Side-chain changes in an antibody Fv modelled against ribosomal protein uS17

The target was bacterial uS17, a protein of the small ribosomal subunit. The site lay across several of its strands and the neighbouring loops, and mixed nonpolar with charged side chains.

Target sequence: MPKRILQGVVVSDKQNKTVVVKVERRFTHPLFQKTVRRTKNYHAHDENGAFKVGDSVTIEETAPISKLKRWRVVEATAEA

Starting antibody Fv: VH: EVQLVESGGGLVQPGGSLRLSCAASGFDFDFNAMTWVRQAPGKGLEWVSVIYALGQIYYADSVKGRFTISRHNSKNTLFLQMNSLRAEDTAVYYCARKGARGYLDVWGQGTTVTVSS VL: DIQMTQSPSSLSASVGDRVTITCRASQSVKYGLNWYQQKPGKAPKLLIFAASKLHTGAPSRFSGSGSGTDFTLTISSLQPEDFATYYCQQDDPHHTMTFGQGTKLEIK

This is the structural model for those sequences.
């Protein structure tokens, strides 16, 4: 099964080896035909403490690292 | 294609002001941190400023209080307002996209600022 | 601030040579060390990020290694298009960024 990947911005790095990543998704409301934005925060594992608040990161779904943490930060590189 | 294009450079007298612009295309600008880096003639690269997606802003000590970074997300444009310019501010100014871990993966062509009497 | 010192400041080498450039940080680098190539009159290009990861589109003859305070860029077999100035760069946890002073590589 392909792992799910999300992109977001780190909003907290205060926990040991864990960052909170804010992920925004957008969709068009079927009735009002306007853009609706929804955000959700994900707790992602940052093994080396390499990421800080403000970083734009990619997170990858993992086997549970703990009961509440099912994501890890992966390195994002822009394709040319 | 992913692209950054700087503009607004020129010749200015000491104490003067310039506003640099950087037009971004081909990526989600408001999702990304953006940076200014400068290079004096014949010298190395010097970081100037960064603005993060969430609006946090930081400056090199050499420009604090004189330069202001800003962004207009709906127009995909990064700005650098430069006031109280000095001869040592003479450089090519690059805008660049900042990735996680601090690498700069997309660069503009640069715009030249010359501060001279 | 973390100061980055590159060695050597310049060097000359022949096509086919193995070239090594070093970068030393004044403090341990937490967020990884990046390498850039800059040709005259052009913007820098990212070669290596996170100390050892090759950026998409960079030639495989470039490699990076190191951790903590000591980092190395290696060109396994120098090509004529590799003459350039090379910079190391780090992103400080306190949101400042610094570059090494550069290493100018000249082809004999």
């Amino acid at each position: 099964m392909p792992k799910r990947i999300l992109q977001g911005v780190v909003v907290s790095d205060k926990q040991n080896k864990t960052v909170v990543v804010k992920v925004e998704r957008r969709f068009t409301h079927p009735l009002f035909q306007k853009t609706v934005r929804r955000t959700k925060n994900y707790h992602a594992h940052d093994e080396n403490g390499a990421f800080k608040v403000g970083d734009s990161v990619t997170i990858e779904e993992t086997a549970p690292i703990s009961k509440l943490k099912r994501w890890r930060v992966v390195e994002a590189t822009a394709e040319a | 294609e992913v692209q950054l294009v700087e503009s607004g450079g020129g010749l200015v007298q000491p104490g003067g002001s310039l506003r640099l612009s950087c037009a971004a295309s081909g990526f989600d600008f408001d999702f990304n941190a953006m940076t200014w880096v400068r290079q004096a003639p014949g010298k190395g690269l010097e970081w100037v400023s960064v603005i993060y997606a969430l609006g946090q802003i930081y400056y090199a000590d050499s420009v604090k209080g004189r330069f202001t970074i800003s962004r207009h997300n709906s127009k995909n444009t990064l700005f650098l307002q430069m006031n109280s310019l000095r001869a040592e501010d003479t450089a090519v100014y690059y805008c660049a996209r900042k990735g996680a871990r601090g690498y700069l993966d997309v660069w503009g062509q640069g715009t030249t600022v010359t501060v001279s009497s | 601030d973390i100061q980055m010192t590159q060695s050597p400041s310049s060097l000359s080498a022949s096509v086919g040579d193995r070239v090594t450039i070093t970068c030393r940080a004044s403090q341990s680098v937490k967020y990884g060390l990046n390498w850039y190539q800059q040709k005259p009159g052009k913007a820098p290009k990212l070669l290596i990020f996170a100390a050892s990861k090759l950026h998409t589109g960079a030639p495989s003859r470039f490699s990076g290694s190191g951790s903590g305070t000591d980092f190395t860029l290696t060109i396994s077999s120098l090509q004529p298009e590799d003459f350039a100035t090379y910079y190391c760069q780090q992103d400080d946890p306190h949101h400042t960024m610094t570059f090494g002073q550069g290493t100018k590589l000249e082809i004999k």

All structures and outcomes were computed, and no affinity was measured. Numbering is sequential along each chain and follows no antibody scheme. Antibody residues are marked heavy or light, and all others belong to the target.

The first design made heavy Y52N in CDR-H2, where the tyrosine had rested against target G54. It was predicted to perform better against the target than the starting Fv and became the working design. The asparagine kept that contact, and light D92 gained a backbone hydrogen bond with target K52. The smaller side chain may have let this target loop settle closer.

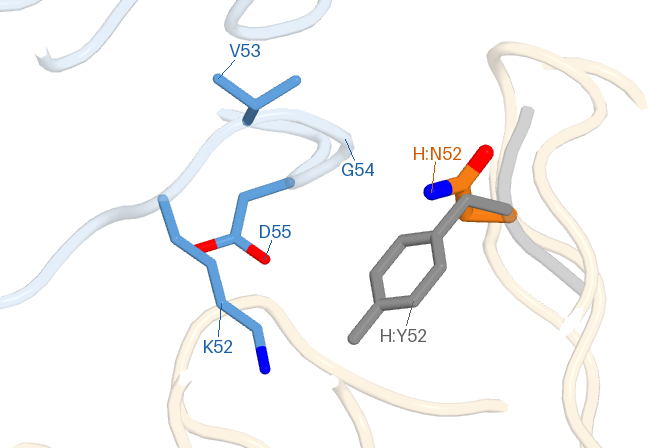
Heavy Y52N is shown near target K52, V53, G54 and D55, with the old side chain gray, the new one orange and target residues blue. In every panel, a dashed line is a polar contact in that particular model; the description keeps to bonds found in a majority of the models.

Heavy N32F replaced a CDR-H1 asparagine that grazed target S56. Modelled in complex, the variant seemed no different as a binder and was not kept. The ring likewise only brushed S56, and light D92 lost its bond with target K52.

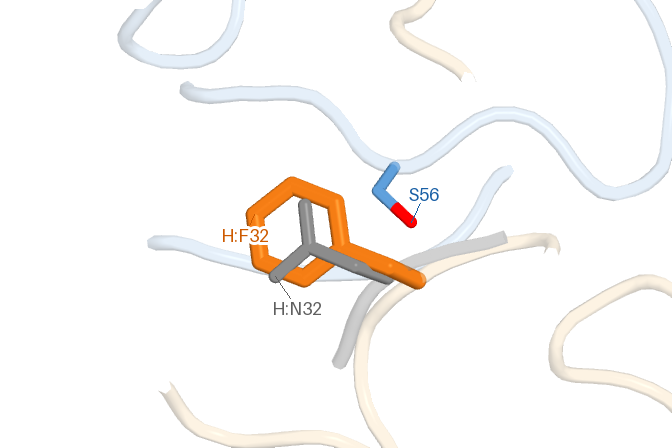
Heavy N32F is shown beside target S56.

Heavy A100V was combined with light H55F/D92L. The alanine had lain against target F51 and D55, the histidine had touched A78 and bonded to its backbone, and the aspartate had bonded with K52. Predicted binding was impaired, and the changes were dropped. The Fv could not be placed reliably, leaving the cause open.

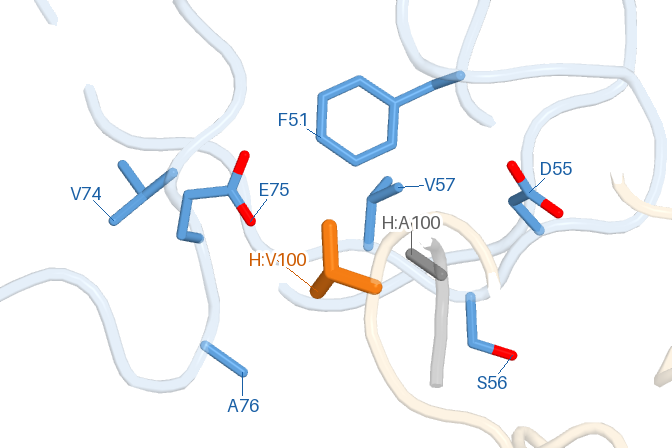
Heavy A100V is shown among target F51, D55, S56 and their neighbours.

Light F49V shortened a framework residue that lay against target E75 and A78. The model rated the interface about as strong as before, and the working design stood. The valine made no lasting contact and light H55 no longer nestled against target A78, suggesting that this packing contributed little.

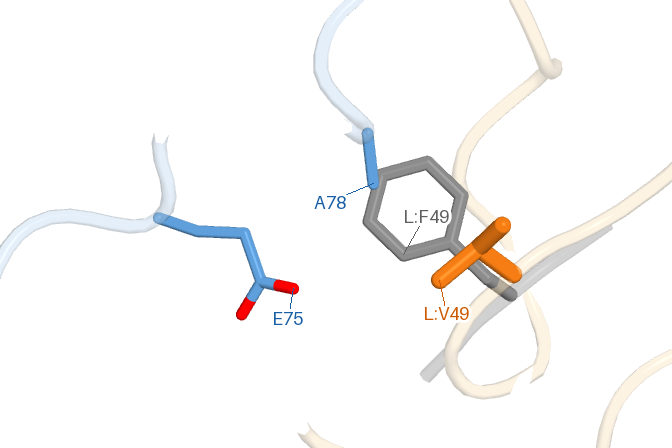
Light F49V is shown with target E75 and A78.

Heavy F31A/R101K came with light T56D. The phenylalanine had covered target Q7, G8 and S56, with a backbone hydrogen bond to S56; the arginine had formed a salt bridge with E75; and the threonine had skimmed A78 and E79. Predicted binding was far lower, and the set was discarded. No dependable pose emerged. Removing the ring may have cost packing, but that change was not tested alone.

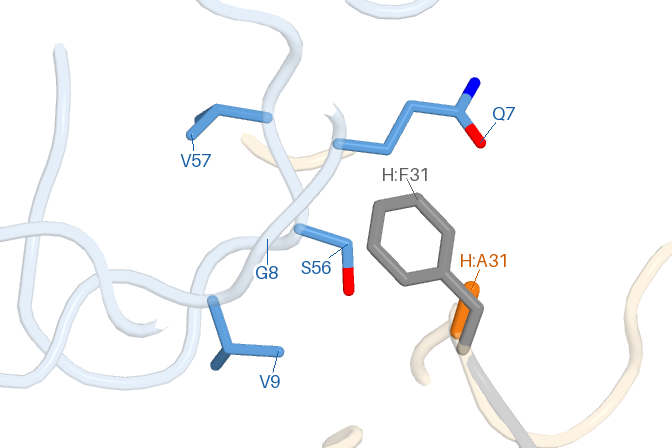
Heavy F31A, laid onto the earlier design's pose, is shown near target Q7, G8, V9 and S56.

Heavy A100L and light Y31T replaced the alanine against target F51 and D55 and a tyrosine that spanned A50, F51 and K52, bonding to the K52 backbone. The swap was predicted to leave a weaker binder and was not kept. The leucine met target S56 instead, and the threonine only grazed N48. Despite a new salt bridge from heavy K98 to target D55, the lost packing around F51 apparently went uncompensated.

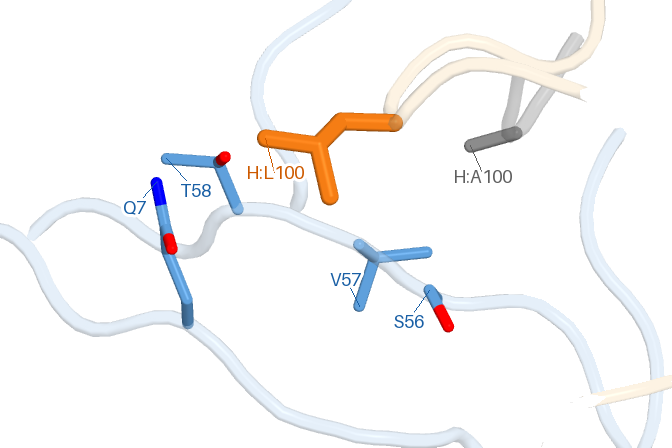
Heavy A100L is shown near target S56, V57 and T58, with the old binder laid onto the new pose.

Heavy F31Y/A33G/K98R altered the ring over target Q7, G8 and S56, an alanine grazing S56, and a lysine near the like-charged K52. The design was predicted to perform on a par with the working design, which stayed. The tyrosine hydrogen-bonded to target E24 and R26, the glycine made no stable contact, and the arginine paired with D55 while remaining near K52. New polar contacts may simply have offset lost packing.

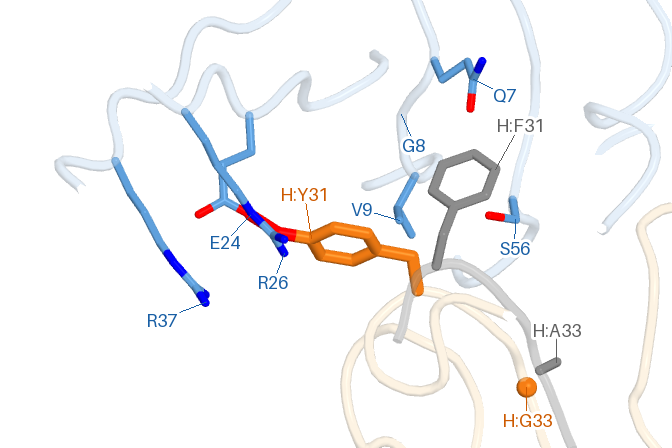
Heavy F31Y/A33G is shown with target Q7, E24, R26, S56 and nearby residues.

Heavy A100V was then made alone, at the CDR-H3 contact with target F51 and D55. In the modelled complex it appeared a weaker binder, so alanine was retained. The valine lay against target S56, V57 and A76 instead. Since leucine had also been displaced, the space beside F51 probably suited only a small side chain.

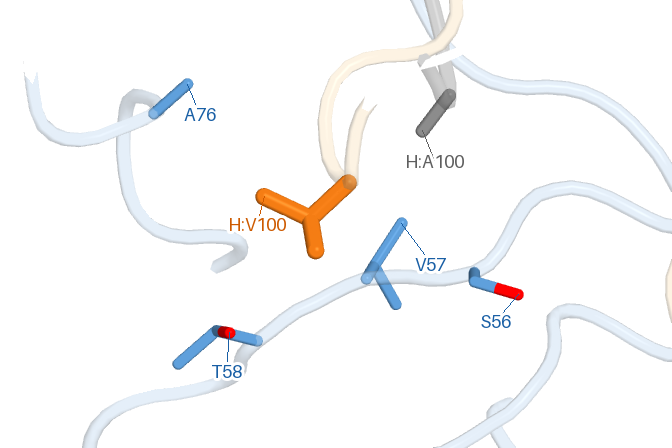
Heavy A100V is shown near target S56, V57 and A76, with the old binder laid onto the new pose.

Heavy D30S/A33S and light H95F changed residues that had, respectively, paired with target R26, brushed S56 and leaned on K52. Computed binding was essentially unchanged, and none was adopted. The R26 salt bridge disappeared, and light F95 and light D92 lacked the earlier contacts with target K52, although light P93 now met it. That salt bridge thus seemed dispensable here.

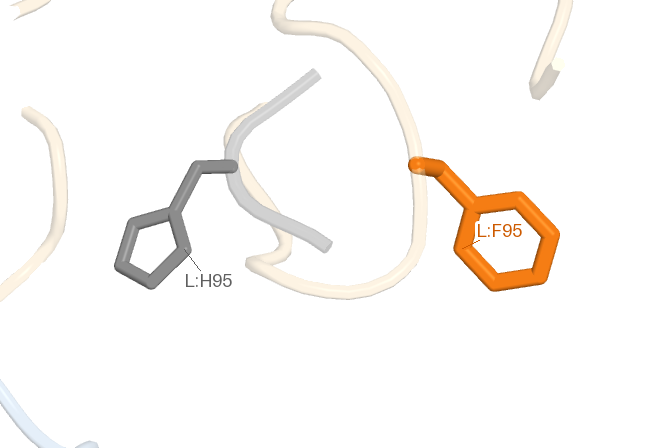
Light H95F is shown with the old binder laid onto the new pose and no target residue close enough to draw.

Heavy N32F/Y103K was joined by light P93D. The tyrosine had rested on target A78, while the asparagine and proline had only skimmed S56 and K52. The model indicated a stronger interface, and all three entered the working design. The lysine formed a salt bridge with target E75, whereas the phenylalanine still only grazed S56 and the aspartate had no regular partner. Charge pairing was the likeliest explanation, though it was not isolated.

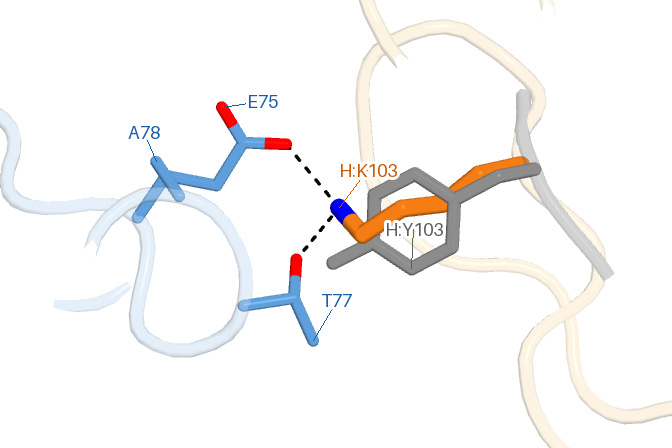
Heavy Y103K is shown with target E75, T77 and A78.

Light H55Y replaced a CDR-L2 histidine that by then had no persistent target contact. Predicted binding held steady, and the change was left out. The tyrosine scarcely reached target A78, probably too little to matter.

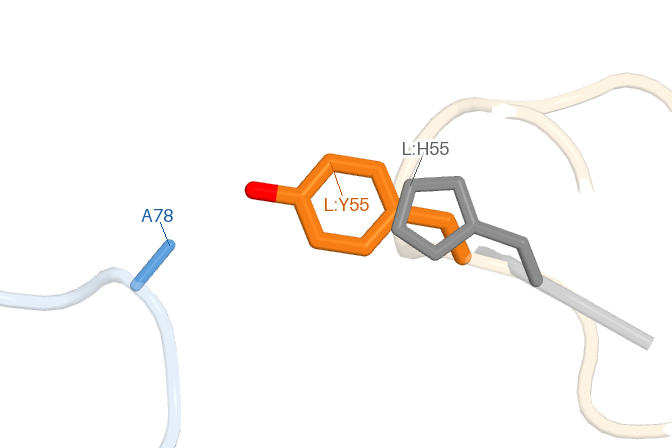
Light H55Y is shown beside target A78.

Heavy L54K and light Y31V replaced a leucine against target V9, V11 and G54 and the tyrosine against A50 and K52. The exchange was expected to leave a far weaker binder and was rejected. The model found no reliable arrangement for the complex. A charge on the nonpolar valine patch, loss of the aromatic ring, or both could have been responsible.

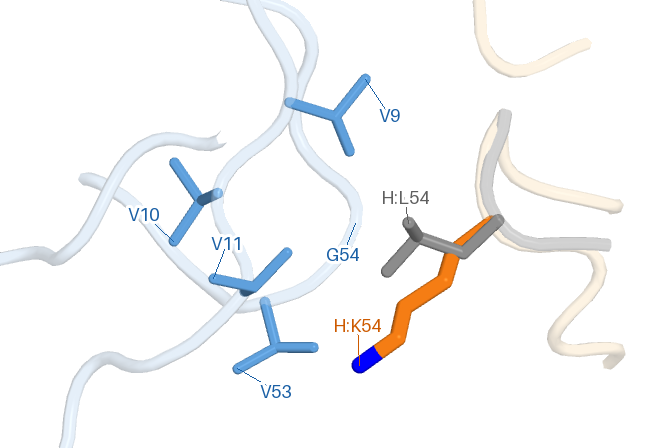
Heavy L54K is shown near target V9, V11 and G54.

Heavy F31R/D105Y changed a phenylalanine that now retained only its backbone hydrogen bond to target S56, and an aspartate with no stable target contact. This form was predicted to outperform the working design and replaced it. The arginine kept the backbone bond, lay along target Q7 and G8, and hydrogen-bonded to Q7 and S56; the tyrosine merely brushed E79. A long side chain with a polar tip plausibly suited these strands, although the two changes were not separated.

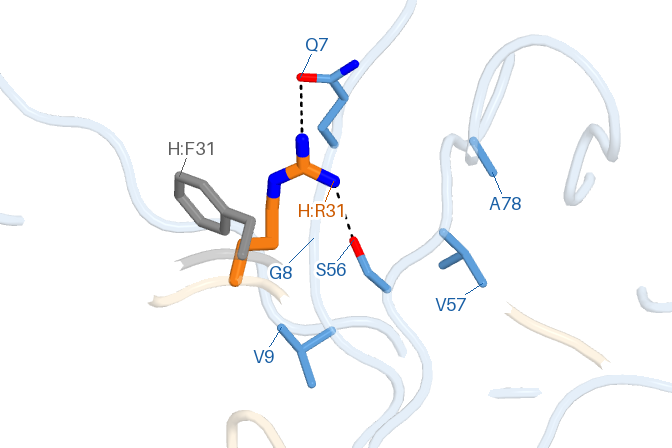
Heavy F31R is shown with target Q7, G8, V9 and S56.

Heavy R97W/R101W replaced two CDR-H3 arginines, the first bonded to the backbone of target E79 and the second touching A50 and paired with E75. Modelled binding was impaired, and both arginines were retained. The pose shifted, with heavy W97 on target A78 and heavy W101 on target N48 and A50. The new packing apparently could not replace positive charge near the glutamates.

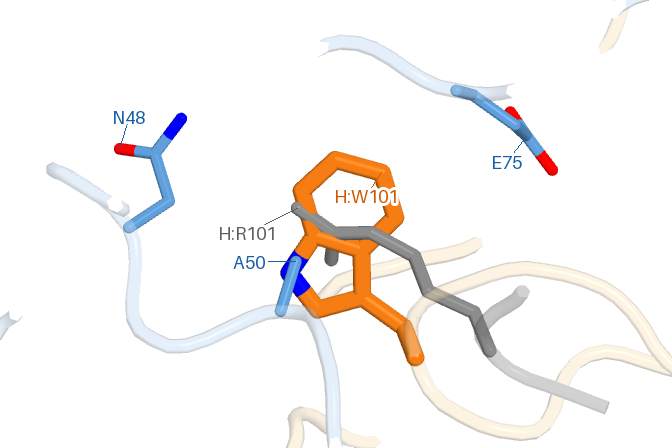
Heavy R101W is shown with target N48, A50 and E75.

Heavy N52H came with light Y31W/D92Y. The asparagine had touched target G54, the tyrosine had covered A50 and K52, and the aspartate had made a backbone hydrogen bond with K52. The model indicated a much weaker interface, and the set was dropped. No pose was trustworthy. Three larger side chains may have crowded this loop, but their separate effects were unknown.

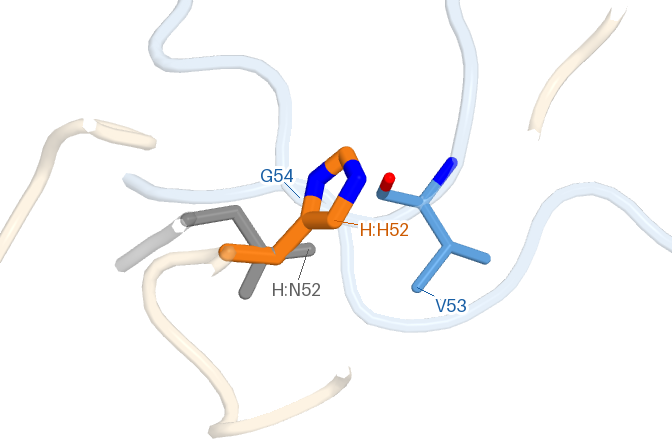
Heavy N52H is shown beside target V53 and G54.

Light H55A trimmed the histidine, which still lacked a lasting target contact. Predicted binding was higher, and the change was carried forward. The alanine had no regular partner either, but heavy R31 gained packing against target V9, as did heavy A100 against target D55. Local contacts did not explain the gain; the smaller residue may have let the Fv seat differently.

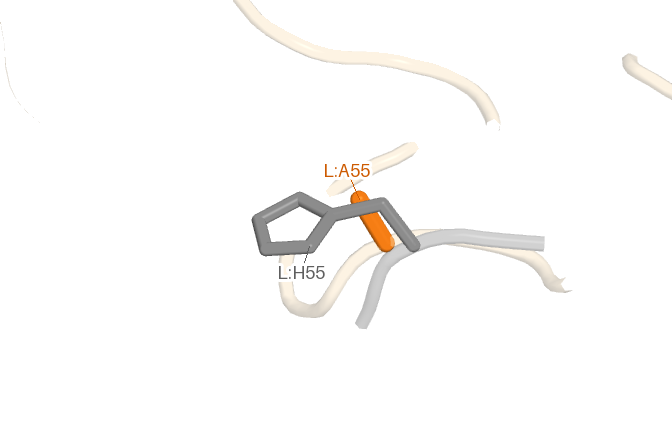
Light H55A is shown with no target residue near enough to draw.

Heavy G99T/R101Y was paired with light Y31W. The glycine had skimmed target D55 and E79, the arginine had formed a salt bridge with E75, and the tyrosine had covered A50 and K52. These swaps were predicted to leave a weaker binder and were not adopted. Heavy Y101 reached target N48 and A50 but offered E75 only a hydrogen bond, while light W31 met target G49 and K52. Heavy D30 lost its salt bridge and heavy R31 its backbone bond, so the cost may have spread across the interface.

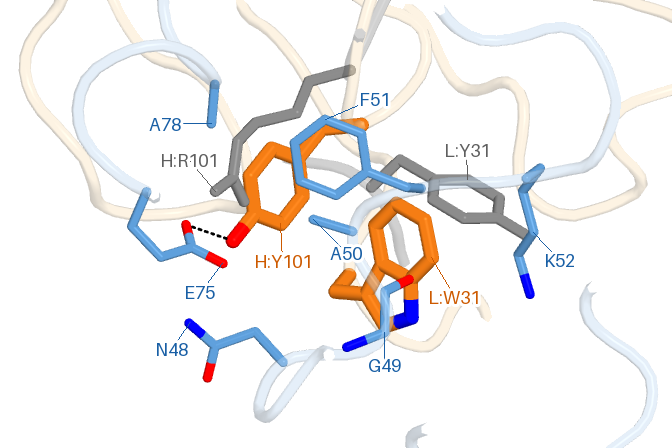
Heavy R101Y and light Y31W are shown with target N48, G49, A50, K52 and E75.

Heavy F32N restored the original asparagine where the ring had come to rest against target S56 and A76. Modelled with the target, the variant seemed a weaker binder, and phenylalanine stayed. The asparagine only grazed S56, and heavy R31 lost its packing against target V9. Because the ring had earlier made no difference, its value probably depended on surroundings that let it pack.

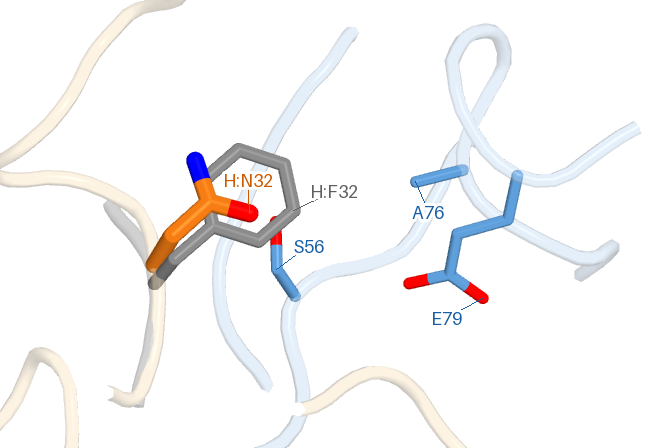
Heavy F32N is shown with target S56, A76 and E79.

The best design overall carried heavy F31R/N32F/Y52N/Y103K/D105Y and light H55A/P93D. It was predicted to bind far better than the starting Fv, with moderate confidence in the modelled interface.

Final sequence: VH: EVQLVESGGGLVQPGGSLRLSCAASGFDFDRFAMTWVRQAPGKGLEWVSVINALGQIYYADSVKGRFTISRHNSKNTLFLQMNSLRAEDTAVYYCARKGARGKLYVWGQGTTVTVSS VL: DIQMTQSPSSLSASVGDRVTITCRASQSVKYGLNWYQQKPGKAPKLLIFAASKLATGAPSRFSGSGSGTDFTLTISSLQPEDFATYYCQQDDDHHTMTFGQGTKLEIK

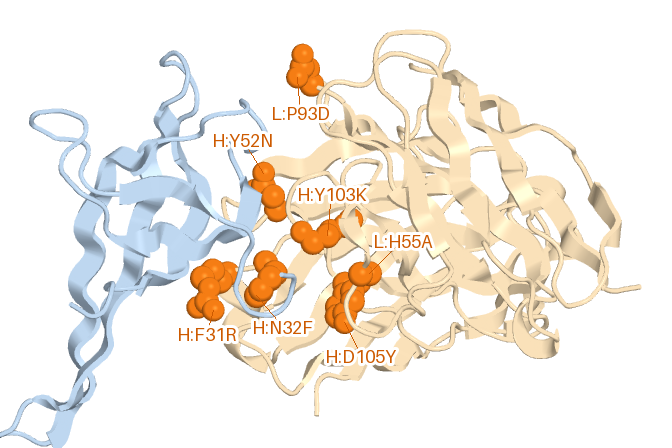
The whole final complex is shown with the target pale blue, the binder pale orange and the side chains that differ from the start as orange spheres.

Taken together, the predictions favored positive side chains at heavy 97, 101 and 103, facing target E75 and E79. Along the strands they favored arginine at heavy 31 over target Q7 to V9, phenylalanine at heavy 32 once it could reach target S56 and A76, and nonpolar leucine at heavy 54 on target V9 and V11. Compact residues suited the stretch from target F51 to D55, namely asparagine at heavy 52 and alanine at heavy 100, while light Y31, light D91, light D92 and light H95 surrounded target K52. Alanine was preferred at light 55, apparently indirectly.

The predictions disfavored extra bulk at heavy 100. Less certainly, because the changes came in groups, they also disfavored charge at heavy 54, alanine at heavy 31, aromatic replacements for the CDR-H3 arginines, and each tested substitute for light Y31.